# Mutations in a nanobody directed at KhpA

The target was the RNA-binding protein KhpA from Armatimonadota.

Target sequence: MSAEPTSPNEDPVAGLLLCIVRGIVDQPDRVELRSIDHGSETSYEVAVAQEDLGKVIGRQGRVANALRQAARAAAMPTRRRVQVEIVS

Starting nanobody, numbered sequentially along the chain: DVQLQASGGGSVQAGGSLRLSCVASQNILTNSVLGWYRQVPGSQRERVALILGGVTKYAGSVEGRFTISRDNAKNSIYLQMNNLKPEDSAVYYCRATGLRSYWGQGTQVTVSS

This is the structural model for those sequences.
Amino acid sequence: MSAEPTSPNEDPVAGLLLCIVRGIVDQPDRVELRSIDHGSETSYEVAVAQEDLGKVIGRQGRVANALRQAARAAAMPTRRRVQVEIVS
Amino acid sequence: DVQLQASGGGSVQAGGSLRLSCVASQNILTNSVLGWYRQVPGSQRERVALILGGVTKYAGSVEGRFTISRDNAKNSIYLQMNNLKPEDSAVYYCRATGLRSYWGQGTQVTVSS
Repeated sequence: MSAEPTSPNEDPVAGLLLCIVRGIVDQPDRVELRSIDHGSETSYEVAVAQEDLGKVIGRQGRVANALRQAARAAAMPTRRRVQVEIVS
Repeated sequence: DVQLQASGGGSVQAGGSLRLSCVASQNILTNSVLGWYRQVPGSQRERVALILGGVTKYAGSVEGRFTISRDNAKNSIYLQMNNLKPEDSAVYYCRATGLRSYWGQGTQVTVSS
């Protein structure tokens, strides 16, 4: 049973993802993050308004892929695998 | 544990001004999306104003009349409402959204013609 963080300082991967996504969308108040801990892996779901989905995916998925790479780099000190899914 | 306390509502004549305040019980406003929303009974809650990192956004119906601001030292969010109209009458809610969202309890604004 994973602990759910109450601030970005307690989960730096979540903080990083929220900071980036809220900086690029038009409706930052509709950005929500959910994390699911599967033991050795943490899955992050980042929900955005449907009108913002294209901004977070980017052309040919380039923004989404950069987000995944940033999340993996932020997770390296914990040695956990991370997955990032962007939904609307 | 985290609470937002909204205040500053009241009754005012059309054309008047009110300033709403919202104070957080903890230092949670940094890096959060801060906002004011309003609701009349039987209607959906409407976004009024947002602020994130110095960038503000407003509903078209209030643009030029309302100003959202923050004071991090006081853990407070404000909404300055000028040139109020009867259609601005509603319960106003503050919200702070970090990893989680926190809502204030609401403060009633009533504008009479």

All structures and binding effects described here were computed, not measured.

Trial 1. N31Y/G98F changed binder N31 in CDR1, which grazed target R22, and G98 in CDR3, whose backbone hydrogen-bonded to that arginine. Against the target, this form was predicted to perform far worse than the starting design. No reliable pose emerged to explain why.

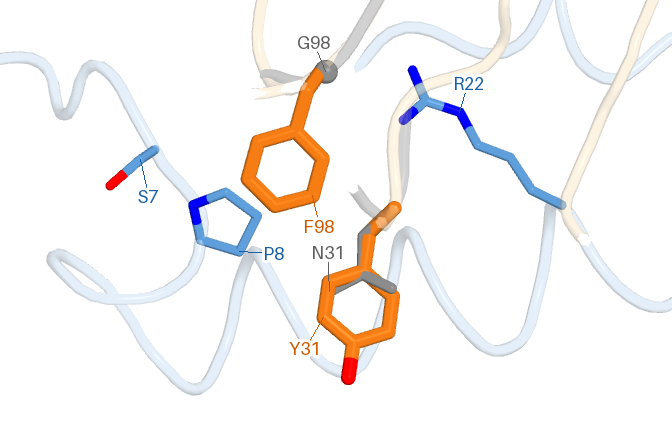
G98F and N31Y overlaid on the earlier pose near target S7, P8 and R22, with old side chains gray, new ones orange and target residues blue. Only one of the repeated predictions is pictured each time, with dashes for its possible hydrogen bonds; the text goes by what most predictions agree on, which may be fewer bonds.

Trial 2. L50I/L52K/G98A/L99I altered G98 and three binder leucines. In CDR2, L50 touched target P28 and D29, and L52 touched R22 and P28; in CDR3, L99 lay along target P5 to P8 and L18. Together, the mutations were predicted to impair binding severely. The complex could not be modelled with confidence, leaving the cause open.

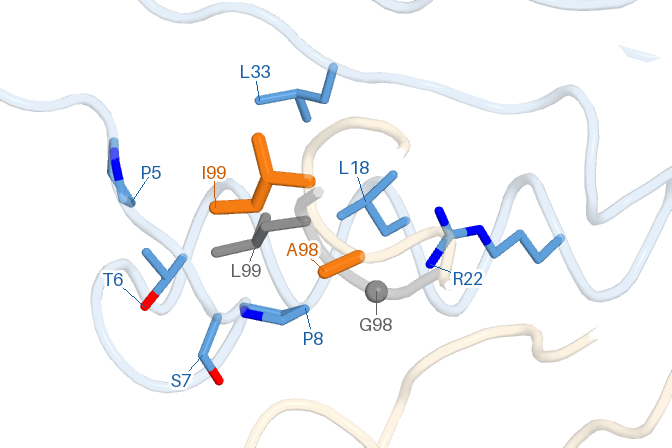
L99I and G98A near target P5 to P8, L18 and R22.

Trial 3. G98F/L99V changed only the CDR3 pair facing target R22, L18 and the N-terminal loop. The variant was predicted to improve binding and became the working design. F98 kept the backbone bond to R22 and added contacts with target S7 and P8, while V99 retained only L18. The new ring probably buried enough surface to offset the loss of binder T97's backbone bond to R22, though neither mutation was tested alone here.

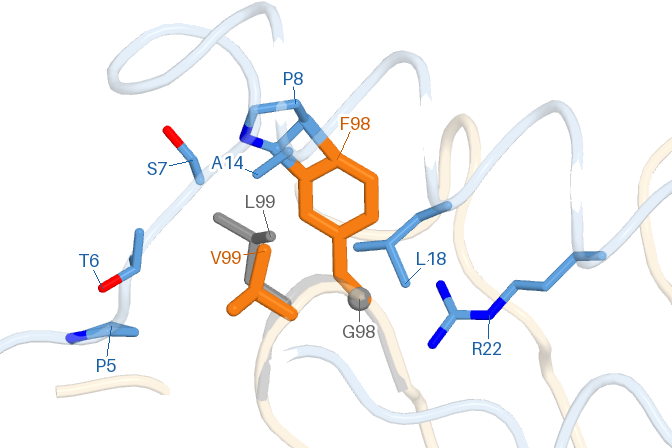
L99V and G98F near target P5 to P8, L18 and R22.

Trial 4. V33R/L50N/L52I/V99H replaced binder V33 in CDR1, which touched target R22, P28 and D29, along with the neighbouring L50 and L52, and V99 beside target L18. This variant was predicted to associate far less readily than the working design. Its pose was unresolved, but three nonpolar contact residues had become polar or charged, which may have been costly.

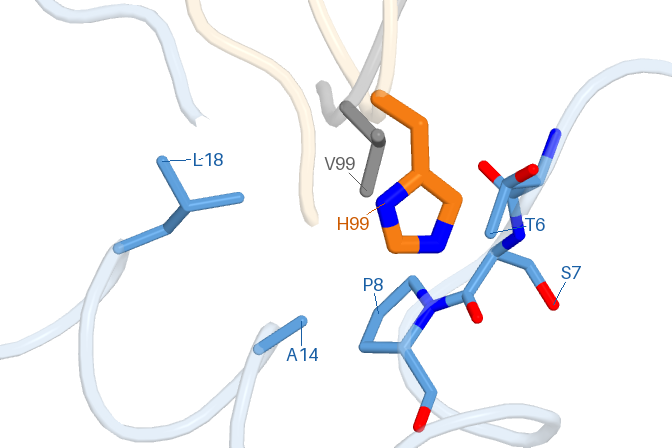
V99H overlaid on the earlier pose near target T6, S7, P8, A14 and L18.

Trial 5. N31Y/V33L/L52H/V99L changed binder N31, now without a stable contact, V33 and L52, both against target R22 and P28, and V99 at target L18. This form was predicted to perform far better and became the working design. In a shifted pose, Y31 hydrogen-bonded to the target T6 backbone and lay against S7 and P8. Binder L33 covered target P28 and D29, H52 met C19 and R22, and L99 reached E4, P5, L18 and L33 of the target. Binder T97 regained its bond to R22, while R95 lost one to the target D29 backbone. Broader coverage probably helped. Since Y31, F98 and L99 had also occurred together in trial 1, their value appeared to depend on positions 33 and 52.

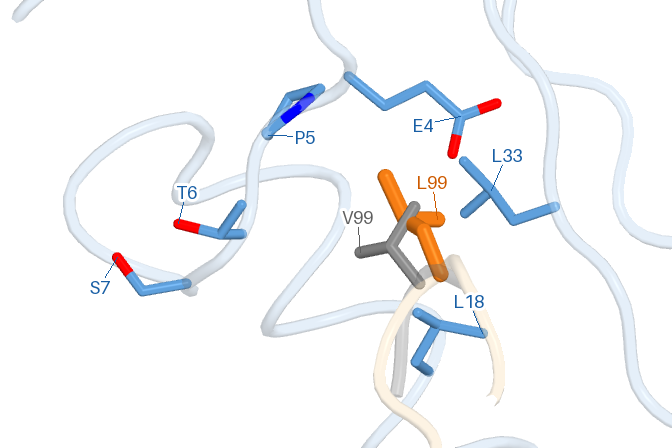
V99L near target E4 to S7, L18 and L33.

Trial 6. H52K/F98Q removed binder H52 from target C19 and R22, and F98 from a surface formed by target T6 to P8, A14, G15 and L18. The pair was predicted to impair binding greatly. No dependable pose was found. Lysine may have been repelled by R22, and glutamine may have covered the largely nonpolar surface poorly.

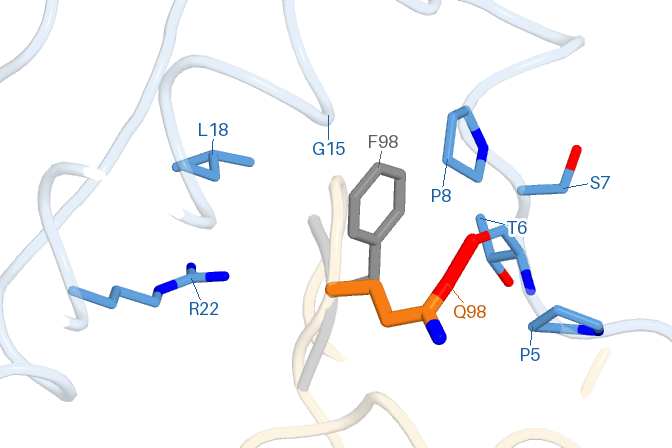
F98Q near target P5 to P8, G15, L18 and R22.

Trial 7. L33R/F98L replaced the binder leucine over target P28 and D29, and the ring between the target's N-terminal loop and helix. The predicted effect was a large reduction in binding. The pose was again uncertain, so nothing indicated that arginine could exploit the nearby charge of target D29.

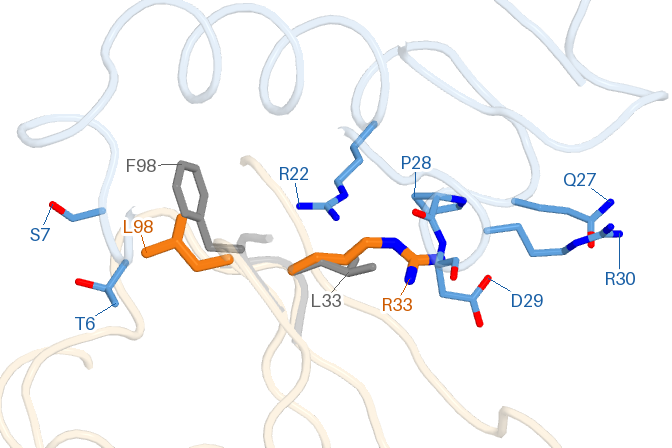
F98L and L33R overlaid on the earlier pose near target T6, S7, R22 and Q27 to R30.

Trial 8. K57F/F98Y changed binder K57 in CDR2, which rested against target D26 and P28, and added a hydroxyl to the F98 ring near target G15. The variant was predicted to associate much less readily than the working design. Y98 kept most contacts and hydrogen-bonded to the G15 backbone, but F57 made no lasting contact. Losing a positive charge near D26 may have contributed.

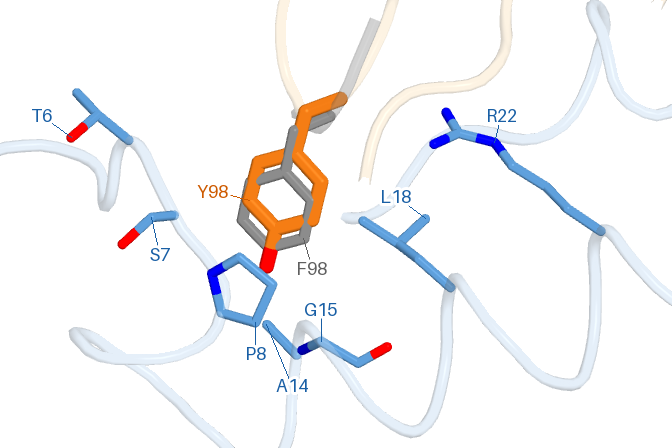
F98Y near target T6 to P8, A14, G15, L18 and R22.

Trial 9. R95H/F98Y paired the same ring change with mutation of binder R95 in CDR3, which only brushed target D29. This form was predicted to perform far worse than the working design. H95 made no stable contact, Y98 lost target T6, A14 and L18, and binder Y31 lost its bond to T6. The hydroxyl, common to both trials, may have suited this site poorly, but it was never tested alone.

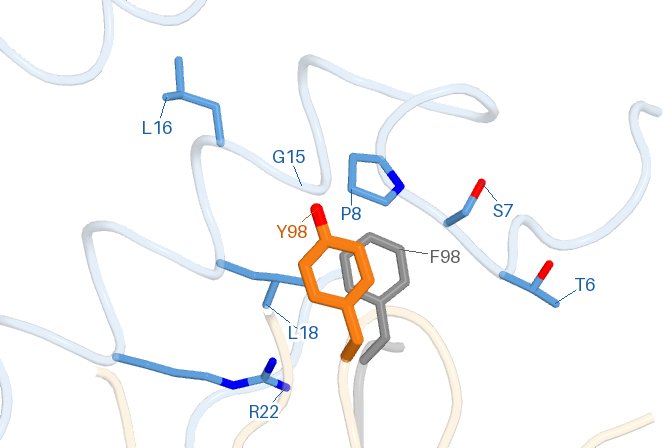
F98Y near target T6 to P8, G15, L16, L18 and R22.

Trial 10. L99F/R100T changed binder L99, which touched target E4, P5, L18 and L33, and its CDR3 neighbour R100, at the fringe of target E4. The mutations were predicted to impair binding. F99 spread over target P5 to P8, A14, G15 and L18, while F98 lost T6 and S7, and T97 lost its bond to R22. The two rings probably competed for one surface.

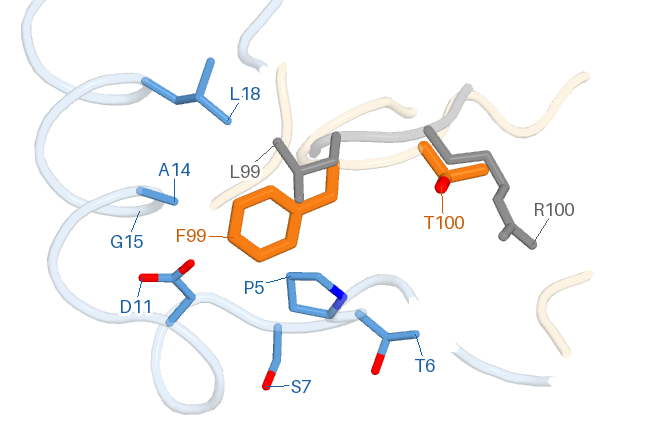
L99F and R100T near target P5 to S7, A14, G15 and L18.

Trial 11. L33I/F98H altered the binder residues covering target P28 and D29 and the loop-helix surface around P8 and L18. Predicted binding fell sharply. The pose moved: I33 added target R22, but H98 kept only its backbone bond, and Y31 left target T6 to P8. The smaller, more polar ring may have been unable to hold that loop.

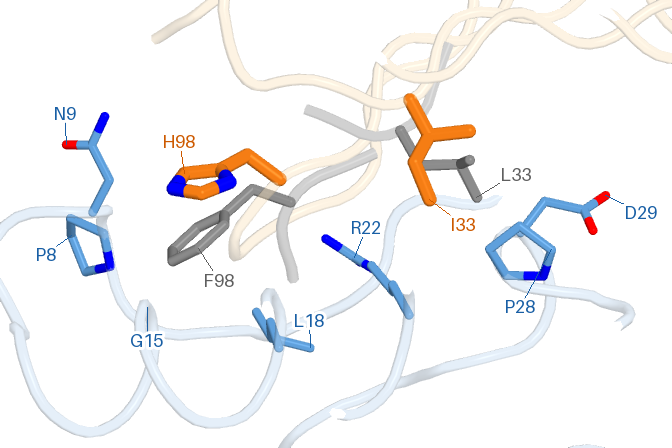
F98H and L33I near target P8, G15, L18, R22, P28 and D29.

Trial 12. L50H/R100K changed binder L50, against target P28 and D29, and R100, marginally touching target E4. The variant was predicted to associate far less readily than the working design. H50 retained only P28, and K100 had no stable partner. Binder K57 lost target D26 and P28, and framework R47 lost its packing against D29, suggesting that histidine disturbed the fit around this loop.

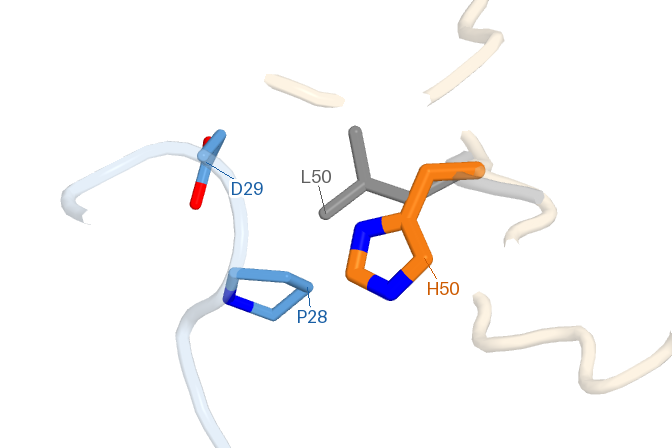
L50H near target P28 and D29.

Trial 13. Y31N/H52F/T97D/F98G removed both binder rings from target T6 to P8 and changed H52 and T97, both in contact with target R22. This form was predicted to perform far worse than the working design. In a shifted pose, D97 formed a salt bridge with R22 and F52 added target G23, but N31 and G98 made little or no contact. The gains apparently could not replace the lost aromatic packing.

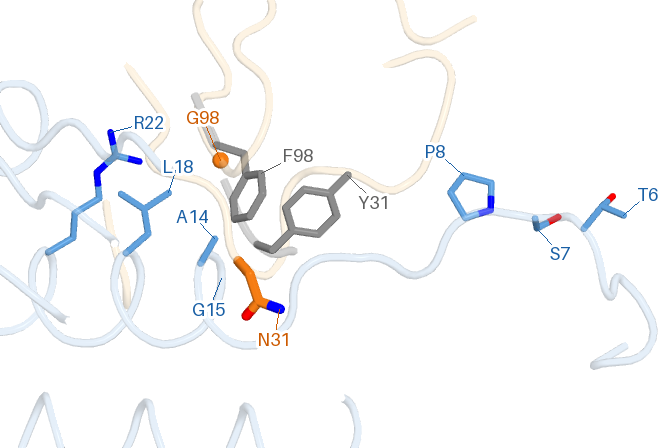
F98G and Y31N near target T6 to P8, A14, G15, L18 and R22.

Trial 14. Y31I/Y102E replaced binder Y31, hydrogen-bonded to target T6, and Y102 in CDR3, which skimmed the same residue. The pair was predicted to impair binding strongly. Neither new residue held a contact, and F98 lost target L18. Isoleucine lacks tyrosine's reach and hydroxyl, which probably mattered, and glutamate may have been unfavourable near target E4.

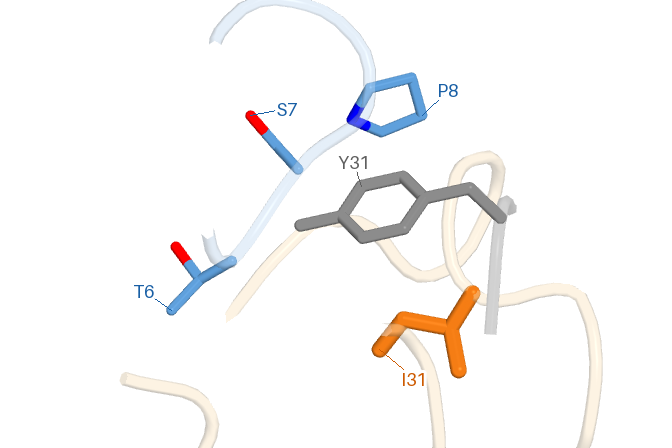
Y31I near target T6, S7 and P8.

Trial 15. L33V shortened the binder side chain over target P28 and D29. The predicted result was a large loss of binding. V33 still touched both and added target R22, but Y31 lost its bond to target T6, H52 lost C19, and K57 lost D26. Leucine therefore seemed to matter by positioning the surrounding residues.

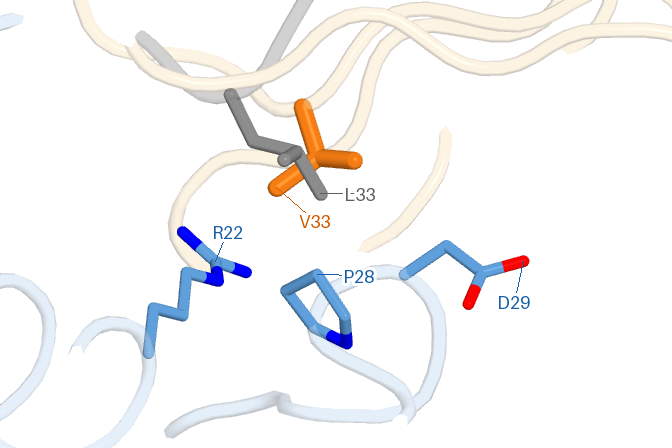
L33V near target R22, P28 and D29.

Trial 16. L33F/F98W/L99V/Y102K enlarged binder L33, over target P28 and D29, and F98, against the N-terminal loop and helix. It also shortened L99 beside target P5 and L18 and changed Y102 near target T6. The variant was predicted to associate far less readily than the working design. The pose shifted, and salt bridges joined K102 to target E4 and R95 to D29, but Y31 lost its bond to T6, L50 lost P28, and H52 lost C19. The bulkier rings may have displaced these contacts.

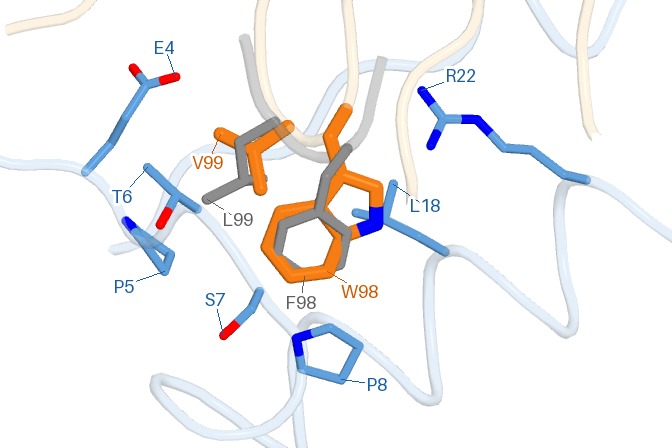
F98W and L99V near target E4 to P8, L18 and R22.

Trial 17. L99V alone trimmed the binder side chain touching target E4, P5, L18 and L33. This form was predicted to perform better and became the working design. V99 kept only E4 and P5, so its own contacts did not explain the gain. In this model, binder R100 hydrogen-bonded to target S2 and formed a salt bridge with E4, an arrangement the smaller neighbour may have eased.

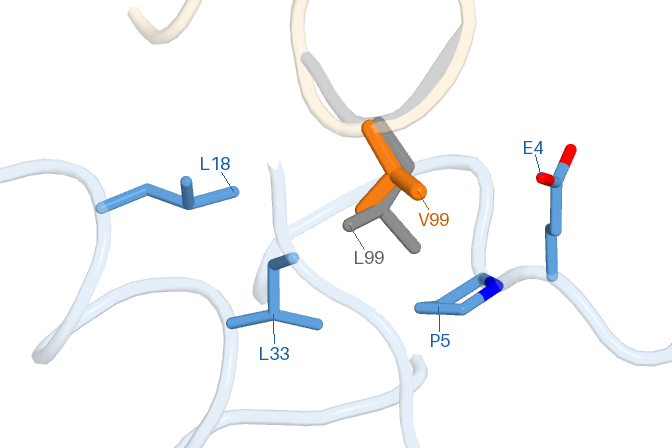
L99V near target E4, P5, L18 and L33.

Trial 18. Y31G/T97K/V99L/R100K changed binder Y31 at target T6 to P8, T97 at R22, V99 at E4 and P5, and R100 at S2 and E4. The mutations were predicted to impair binding severely. No credible pose was obtained, although removing the tyrosine and placing lysine near R22 were plausible liabilities.

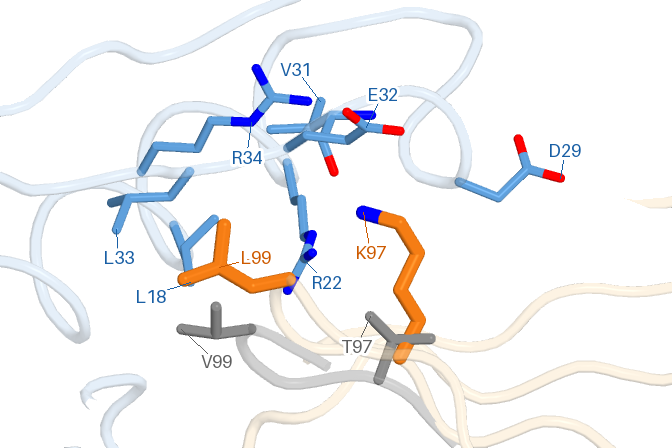
V99L and T97K overlaid on the earlier pose near target L18, R22, D29 and L33.

The best design came from trial 17 and carried N31Y/V33L/L52H/G98F/L99V. It was predicted to bind far better than the starting nanobody, with a confidently modelled interface.

Final sequence: DVQLQASGGGSVQAGGSLRLSCVASQNILTYSLLGWYRQVPGSQRERVALIHGGVTKYAGSVEGRFTISRDNAKNSIYLQMNNLKPEDSAVYYCRATFVRSYWGQGTQVTVSS

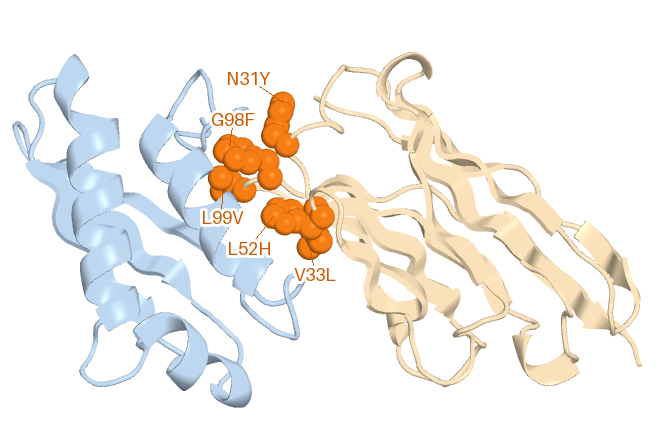
The final complex, with the target pale blue, the binder pale orange and side chains that differ from the start as orange spheres.

Overall, the predictions favoured a binder that engaged three parts of KhpA. At the target's N-terminal loop and adjoining helix, they favoured tyrosine at binder position 31 to hydrogen-bond to T6, and phenylalanine at 98 to cover P5 to P8, A14, G15 and L18. A compact valine at 99 and arginine at 100 served the end of the loop near E4. Around target R22, the favoured arrangement was backbone hydrogen bonds from binder residues 97 and 98, with histidine at 52 against C19 and R22. At the target loop from D26 to D29, it was leucine at binder positions 33 and 50 and lysine at 57. Framework Y37 and R47, never varied, supplied a hydrogen bond and a salt bridge to D29.

The clearest change to avoid was shortening binder L33 to valine. The predictions also disfavoured replacing Y31 or F98, adding a second ring at 99, putting polar residues at 50, and placing positive charge at 33, 52 or 97 near target R22, although these were tested only in combinations. New salt bridges did not rescue variants that lost the surrounding fit.